The starting design is a 124-residue nanobody against a GSKIP domain-containing protein from Dictyostelium.

Target: MNNFKEEIDDAINDIEYGVEKVELVLDHPISEINHVAVIKTNTKDNLELLIKMSLVDGYSIIEYINKTKDTQLEEGLDFQKSFDSLPNLLMYYSPEFQKQFGLKLFERLSNIKS

Starting nanobody: QVQLVESGGGLVQAGGSLRLSCAASERTSSRFIMGWFRQAPGKEREFVAAIEWYEDSTDYADSVKGRFTISRDNNKNTISLQMNSLKPEDTAVYYCAAIVVPNGSLSGISVGHWGQGTQVTVSS

This is the structural model for those sequences.
Amino acid sequence: MNNFKEEIDDAINDIEYGVEKVELVLDHPISEINHVAVIKTNTKDNLELLIKMSLVDGYSIIEYINKTKDTQLEEGLDFQKSFDSLPNLLMYYSPEFQKQFGLKLFERLSNIKS
Amino acid sequence: QVQLVESGGGLVQAGGSLRLSCAASERTSSRFIMGWFRQAPGKEREFVAAIEWYEDSTDYADSVKGRFTISRDNNKNTISLQMNSLKPEDTAVYYCAAIVVPNGSLSGISVGHWGQGTQVTVSS
Repeated sequence: MNNFKEEIDDAINDIEYGVEKVELVLDHPISEINHVAVIKTNTKDNLELLIKMSLVDGYSIIEYINKTKDTQLEEGLDFQKSFDSLPNLLMYYSPEFQKQFGLKLFERLSNIKS
Repeated sequence: QVQLVESGGGLVQAGGSLRLSCAASERTSSRFIMGWFRQAPGKEREFVAAIEWYEDSTDYADSVKGRFTISRDNNKNTISLQMNSLKPEDTAVYYCAAIVVPNGSLSGISVGHWGQGTQVTVSS
């Protein structure tokens, strides 16, 4: 489906500036569900998130690996919580993404000239 | 729909101070950024200052950094711009702006609403 693939690409592009790595997971079993995709994101917090993207239900975490052994980040994860966008999910869970968002935001504001 | 109303403009001597206020008619979403832009005669509108919804982080144009301070009140419906050490080059119409980041996506950033503007004139 071209529209869903474009939605995936847009979601990935919206967060690339603020994470270590983001990619579509091609062979995950739940992506057999119509209009569901799985996106893997390695945050700058050393948190690896497996995120379900559903056109109907939004974005949610289905799995994680915390490479820092700092349990505070994983204690805040809520597998029942859904978000309306990938940036909003990362704003909620990733302090480093919040920092990168702020830096990018003010860069963009300085360039508004209209 | 949101309406933005500025107040506090006026005439002031160089070296003086003014405080601008901007009230939003409705509570903006938690993802609205509020800020100030200005436009001097014959020039393009330029960014002055903004305050974001996370941790009330602020940023300023280089030309006003250290002299101007933006702040937000408790209910986040009003922002203020304290302008100190004013110079004639600060003379402009100052516009309050509500900046929109649709779905948290910075690629879609734009000014969603402009205020009517308030004149600031700094005489030498």

Numbering is sequential along each chain, not an antibody scheme. All structures and binding outcomes here are computed predictions, not measurements.

The nanobody sits mainly against the target helix bearing Phe101, Leu105, Phe106 and Leu109, using all three CDRs and some framework. Its CDR3 also reaches target Asp14, Tyr17 and Ser85. Each candidate makes one change to the baseline, the best design so far, and only improvements carry forward.

## Candidate 1: S107E

Q: Binder Ser107, in CDR3, grazes target Asp14 and Arg108. Is S107E predicted to hold on as well as the baseline?

A: Yes, about as well. Glutamate forms a salt bridge with target Arg108, but binder Arg31 loses its hydrogen bond to target Asn88, possibly offsetting the gain.

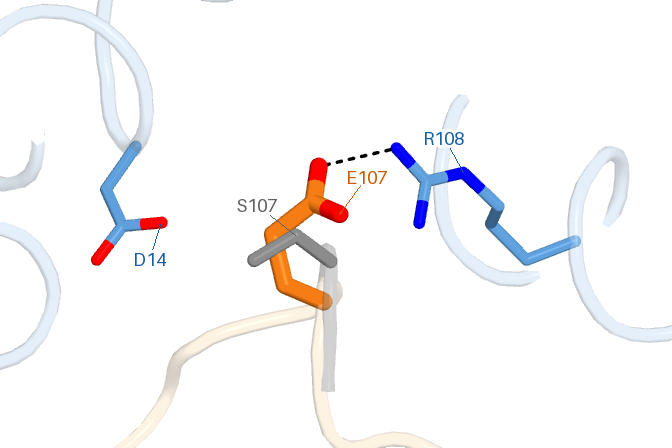
S107E beside target Asp14 and Arg108, with the old side chain gray, the new one orange and target residues blue. The close-ups each come from a single predicted structure, whose polar contacts are dashed; the description keeps to bonds found in a majority of the models.

## Candidate 2: S105N

Q: Binder Ser105, in CDR3, hydrogen-bonds to target Asp14. What is the predicted effect of S105N on binding?

A: Negligible. Asparagine keeps the bond and rests against that aspartate, so either small polar side chain seems to serve.

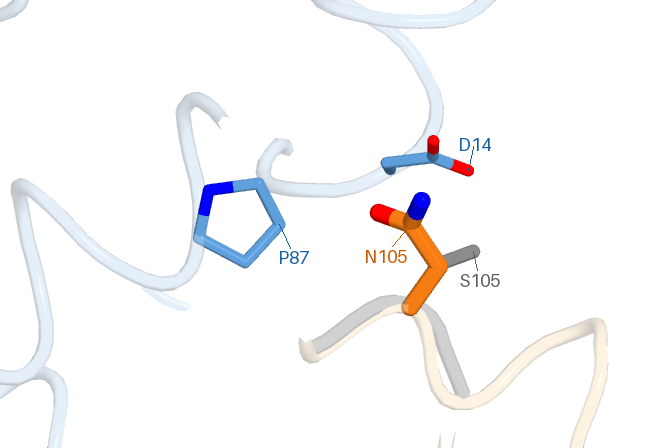
S105N with target Asp14 and Pro87.

## Candidate 3: N103V

Q: Binder Asn103, in CDR3, makes a backbone hydrogen bond with target Ser85. Which way does predicted affinity move with N103V?

A: Sharply downward. Valine meets target Met91, but the Ser85 bond disappears and binder Leu106 leaves target Leu105. Asparagine adopts backbone shapes that valine resists, so the loop probably rearranges.

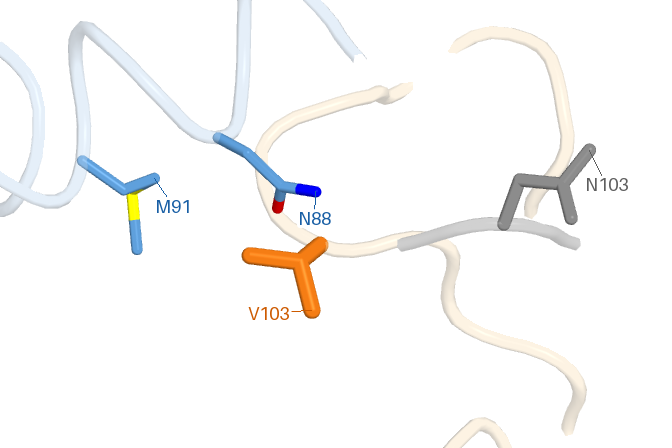
N103V near target Asn88 and Met91, with the old binder laid onto the new pose.

## Candidate 4: I109K

Q: Binder Ile109, in CDR3, lies against target Arg108 and Leu109. Would I109K make modelled binding worse or better?

A: Much worse. Lysine finds no stable partner, and the pose shifts. A positive charge likely suits neither the target's greasy leucine nor its neighboring arginine.

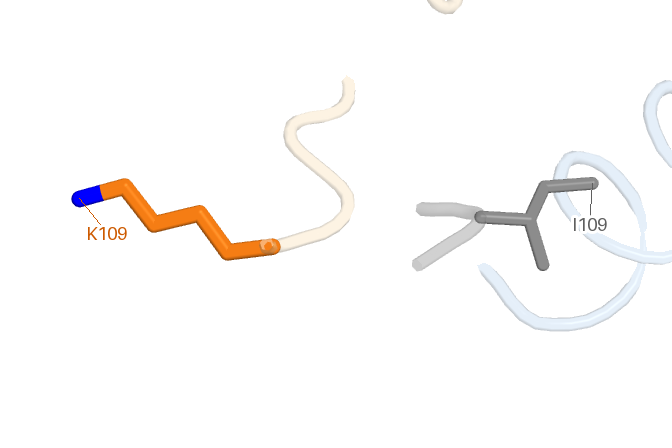
I109K, with the old binder laid onto the new pose and no target residue near enough to draw.

## Candidate 5: I99L

Q: Binder Ile99, in CDR3, presses on target Leu109. Would I99L be expected to make a better binder?

A: Probably not; it looks worse. Leucine only skims target Leu109 and Ile112, and binder Ile109 also loses target Leu109. The two side chains are equally large, so shape seems to matter.

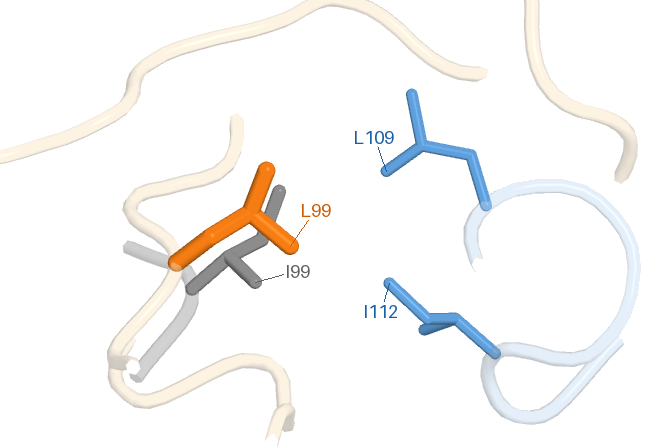
I99L with target Leu109 and Ile112.

## Candidate 6: D59Y

Q: Binder Asp59, in CDR2, touches target Phe106. Is D59Y a predicted improvement over the baseline?

A: Yes, and it becomes the new baseline. Tyrosine spreads across target Gly102, Leu105, Phe106 and Leu109. An aromatic ring plausibly suits this hydrophobic face better than a charge, enough to outweigh contacts lost with target Tyr17, Asn88 and Met91.

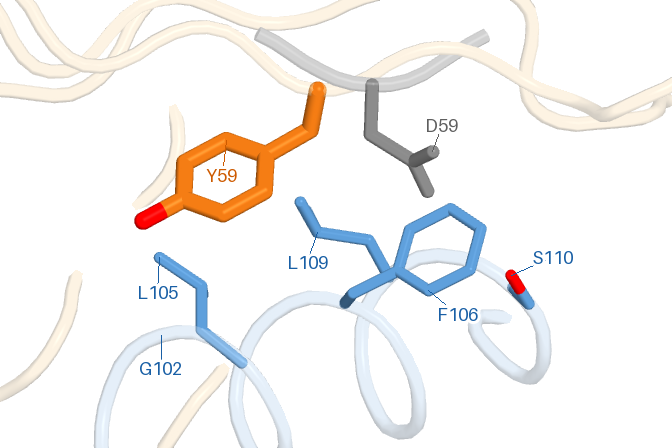
D59Y with target Gly102, Leu105, Phe106, Leu109 and Ser110.

## Candidate 7: S107M

Q: In this baseline, binder Ser107 hydrogen-bonds to target Asp14. Is S107M predicted to keep as firm a grip?

A: Yes, about as firm. Methionine leans on target Asp14 and makes a backbone hydrogen bond with target Arg108, apparently an even trade.

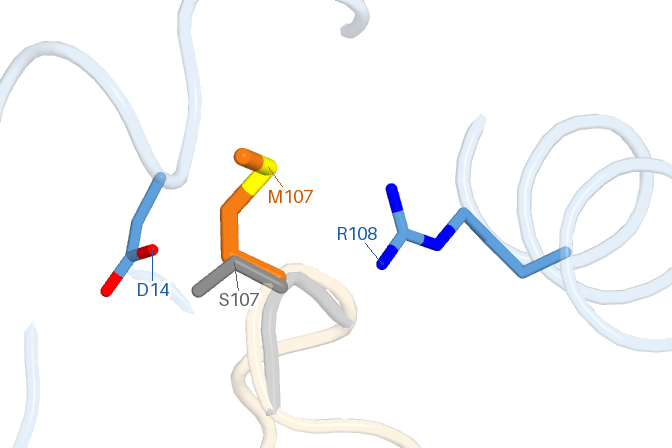
S107M with target Asp14 and Arg108.

## Candidate 8: S107V

Q: S107V replaces the same serine bonded to target Asp14. What verdict describes the predicted effect on binding?

A: Decline. Valine hardly reaches target Asp14 or Arg108. Short, branched and nonpolar, it probably gives up the hydrogen bond without the reach to compensate.

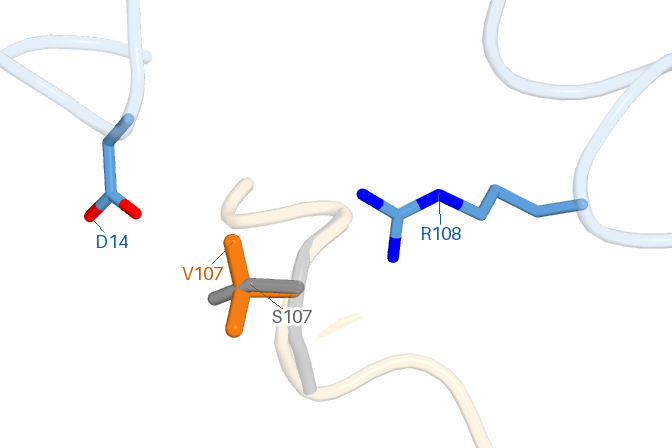
S107V with target Asp14 and Arg108.

## Candidate 9: V101T

Q: Binder Val101, in CDR3, rests on target Phe101. Where does V101T send predicted affinity?

A: Downward. Threonine holds no lasting contact, and binder Tyr59 slips off target Leu109. Despite their similar shapes, valine's methyl likely fits here better than threonine's hydroxyl.

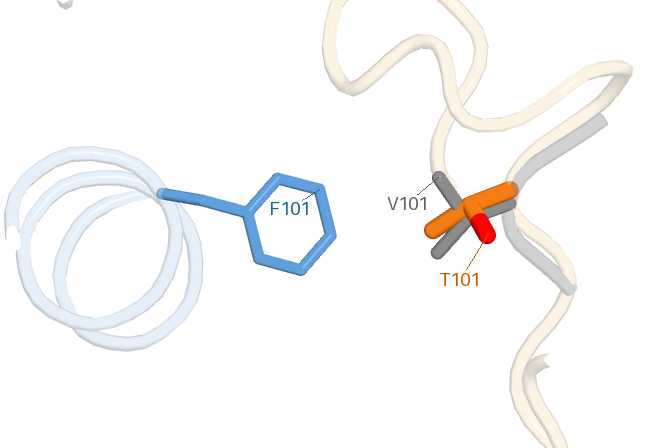
V101T with target Phe101.

## Candidate 10: G104N

Q: Binder Gly104, in CDR3, brushes target Pro87, Asn88 and Phe101. Would G104N weaken or strengthen modelled binding?

A: Strengthen it, so this becomes the baseline. Asparagine nestles against target Pro87, Met91 and Phe101 and hydrogen-bonds to target Asn88. It appears to fill space that glycine leaves empty, at no cost to other contacts.

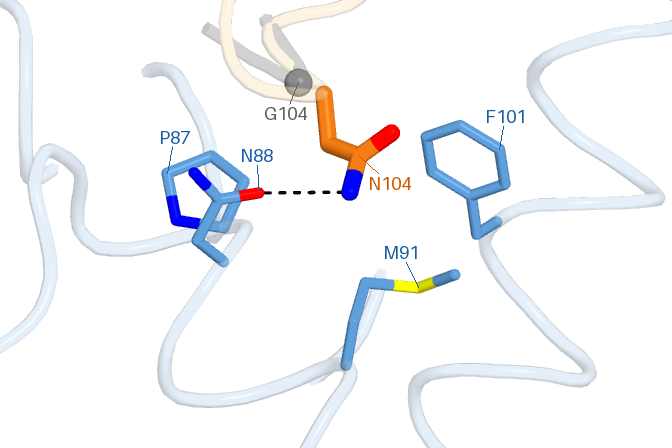
G104N with target Pro87, Asn88, Met91 and Phe101.

## Candidate 11: R31N

Q: Binder Arg31, in CDR1, now lies against target Phe101. Should we expect R31N to improve binding?

A: Probably not; it looks unchanged. The shorter asparagine makes no consistent contact, suggesting that the arginine contributes little here.

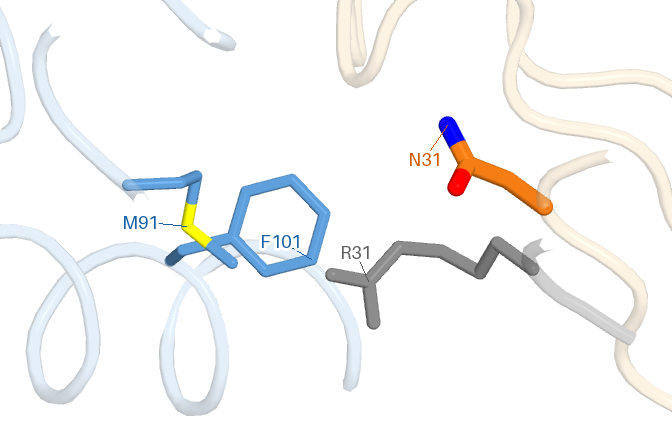
R31N with target Met91 and Phe101.

## Candidate 12: S107R

Q: Binder Ser107 still hydrogen-bonds to target Asp14. Does S107R beat the baseline in predicted binding?

A: No, it is on par. Arginine stretches along target Asp10, Asn13 and Asp14, forming a salt bridge with Asp10. Long side chains of varied chemistry seem tolerated here without adding anything.

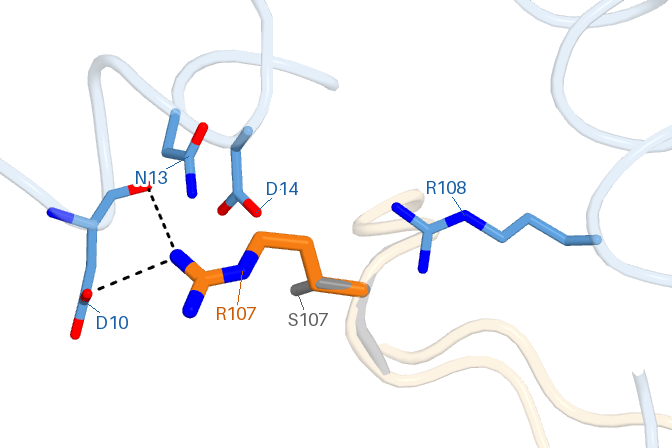
S107R with target Asp10, Asn13, Asp14 and Arg108.

## Candidate 13: V101M

Q: In this baseline, binder Val101 only grazes target Phe101. Is V101M predicted to hold the target as well?

A: No, less well. Methionine does settle against target Phe101, but binder Asn104 loses target Met91. The longer chain may crowd the loop, so the position seems to favor something both small and nonpolar.

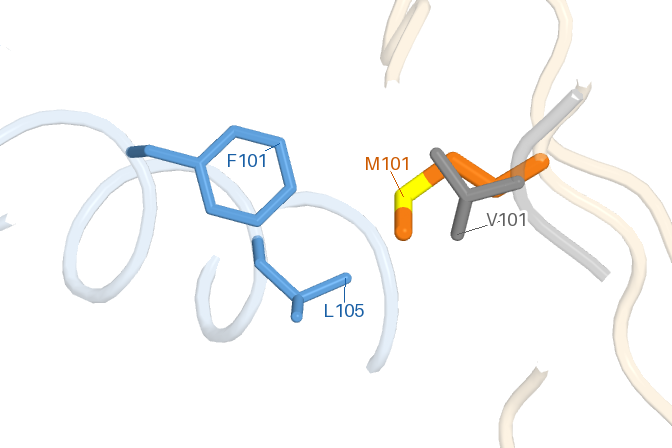
V101M with target Phe101 and Leu105.

## Candidate 14: I33L

Q: Binder Ile33, in CDR1, sits against target Leu105. How does I33L alter predicted binding?

A: Negligibly. Leucine keeps that contact, though binder Glu52 loses its own with the same residue. Either hydrophobic shape appears adequate.

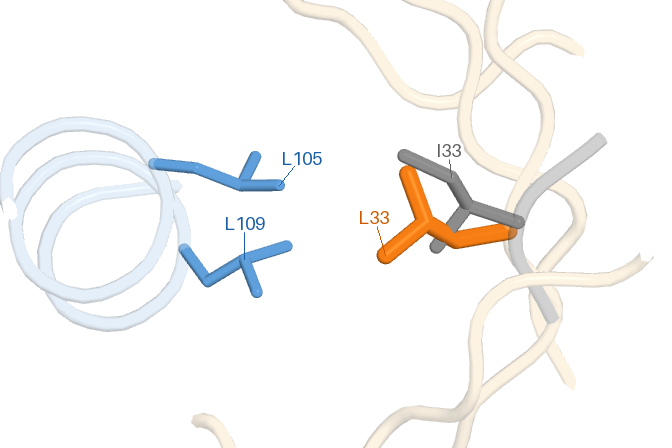
I33L with target Leu105 and Leu109.

## Candidate 15: V111L

Q: Binder Val111, in CDR3, touches target Ile112. In which direction does V111L shift predicted affinity?

A: Nowhere; it stays about level. Leucine loses the contact, and binder Ile99 leaves target Leu109. Binder Trp114 moves against target Ile112, which may compensate.

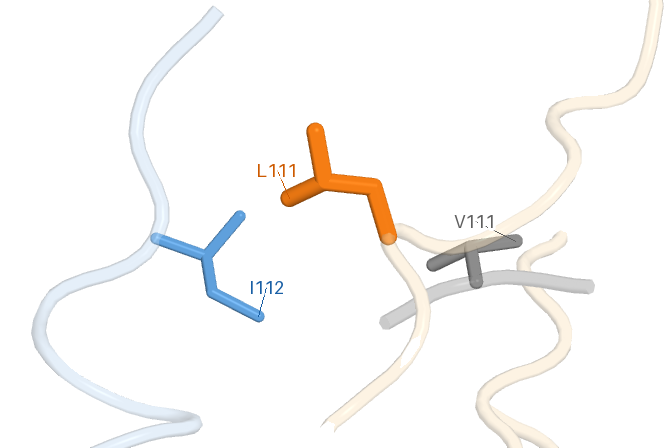
V111L with target Ile112.

## Candidate 16: I109Y

Q: Binder Ile109 now contacts target Arg108, Leu109 and Ile112. Would modelled binding be better or worse with I109Y?

A: Far worse. Tyrosine keeps target Arg108 and Ile112 but loses target Leu109, as does binder Tyr59. The ring is probably too bulky. Like lysine, it fails to cover the leucine that isoleucine reaches.

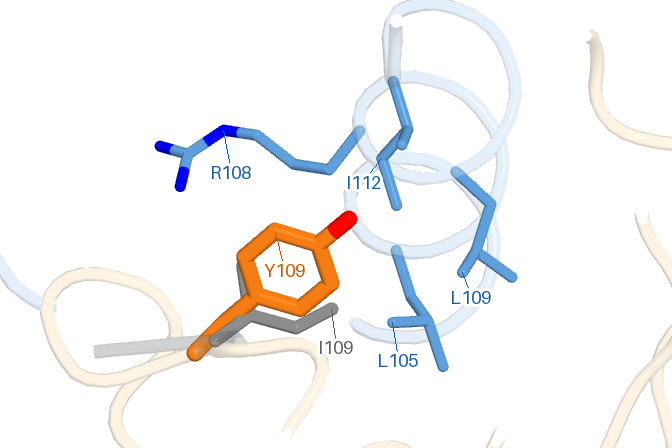
I109Y with target Leu105, Arg108, Leu109 and Ile112.

## What this target wants

The best design carries D59Y and G104N. Its modelled interface is confident, and its predicted binding is far better than the start's.

Final nanobody: QVQLVESGGGLVQAGGSLRLSCAASERTSSRFIMGWFRQAPGKEREFVAAIEWYEDSTYYADSVKGRFTISRDNNKNTISLQMNSLKPEDTAVYYCAAIVVPNNSLSGISVGHWGQGTQVTVSS

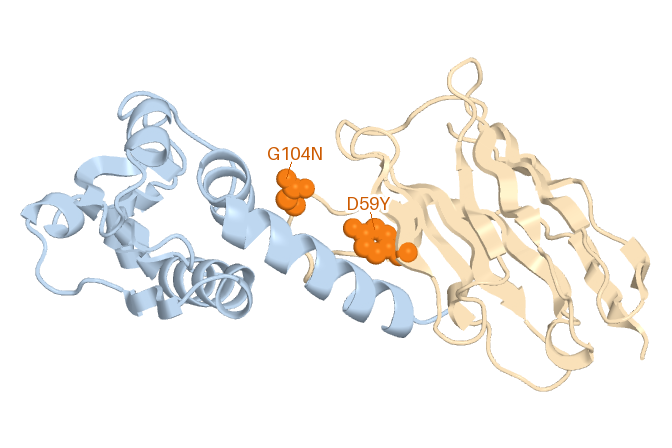
The final complex, with the target pale blue, the binder pale orange and side chains differing from the start as orange spheres.

The predictions favor close hydrophobic cover of target Phe101, Leu105, Phe106, Leu109 and Ile112. On the binder, that means tyrosine at 59, isoleucine at 99 and 109, valine at 101 and either isoleucine or leucine at 33. Binder Leu106, Phe37 and Phe47 also cover this face, though they are untested.

Around that core, the predictions favor polar CDR3 residues: Asn103 by target Ser85, Asn104 bonded to target Asn88, and serine or asparagine at 105 for target Asp14. Binder positions 31, 107 and 111 look more forgiving, although salt bridges from 107 bring no predicted gain.

Above all, the predictions argue against charge or a bulky ring at binder position 109 and valine at 103. They also disfavor leucine at 99, a polar or longer side chain at 101, and valine at 107.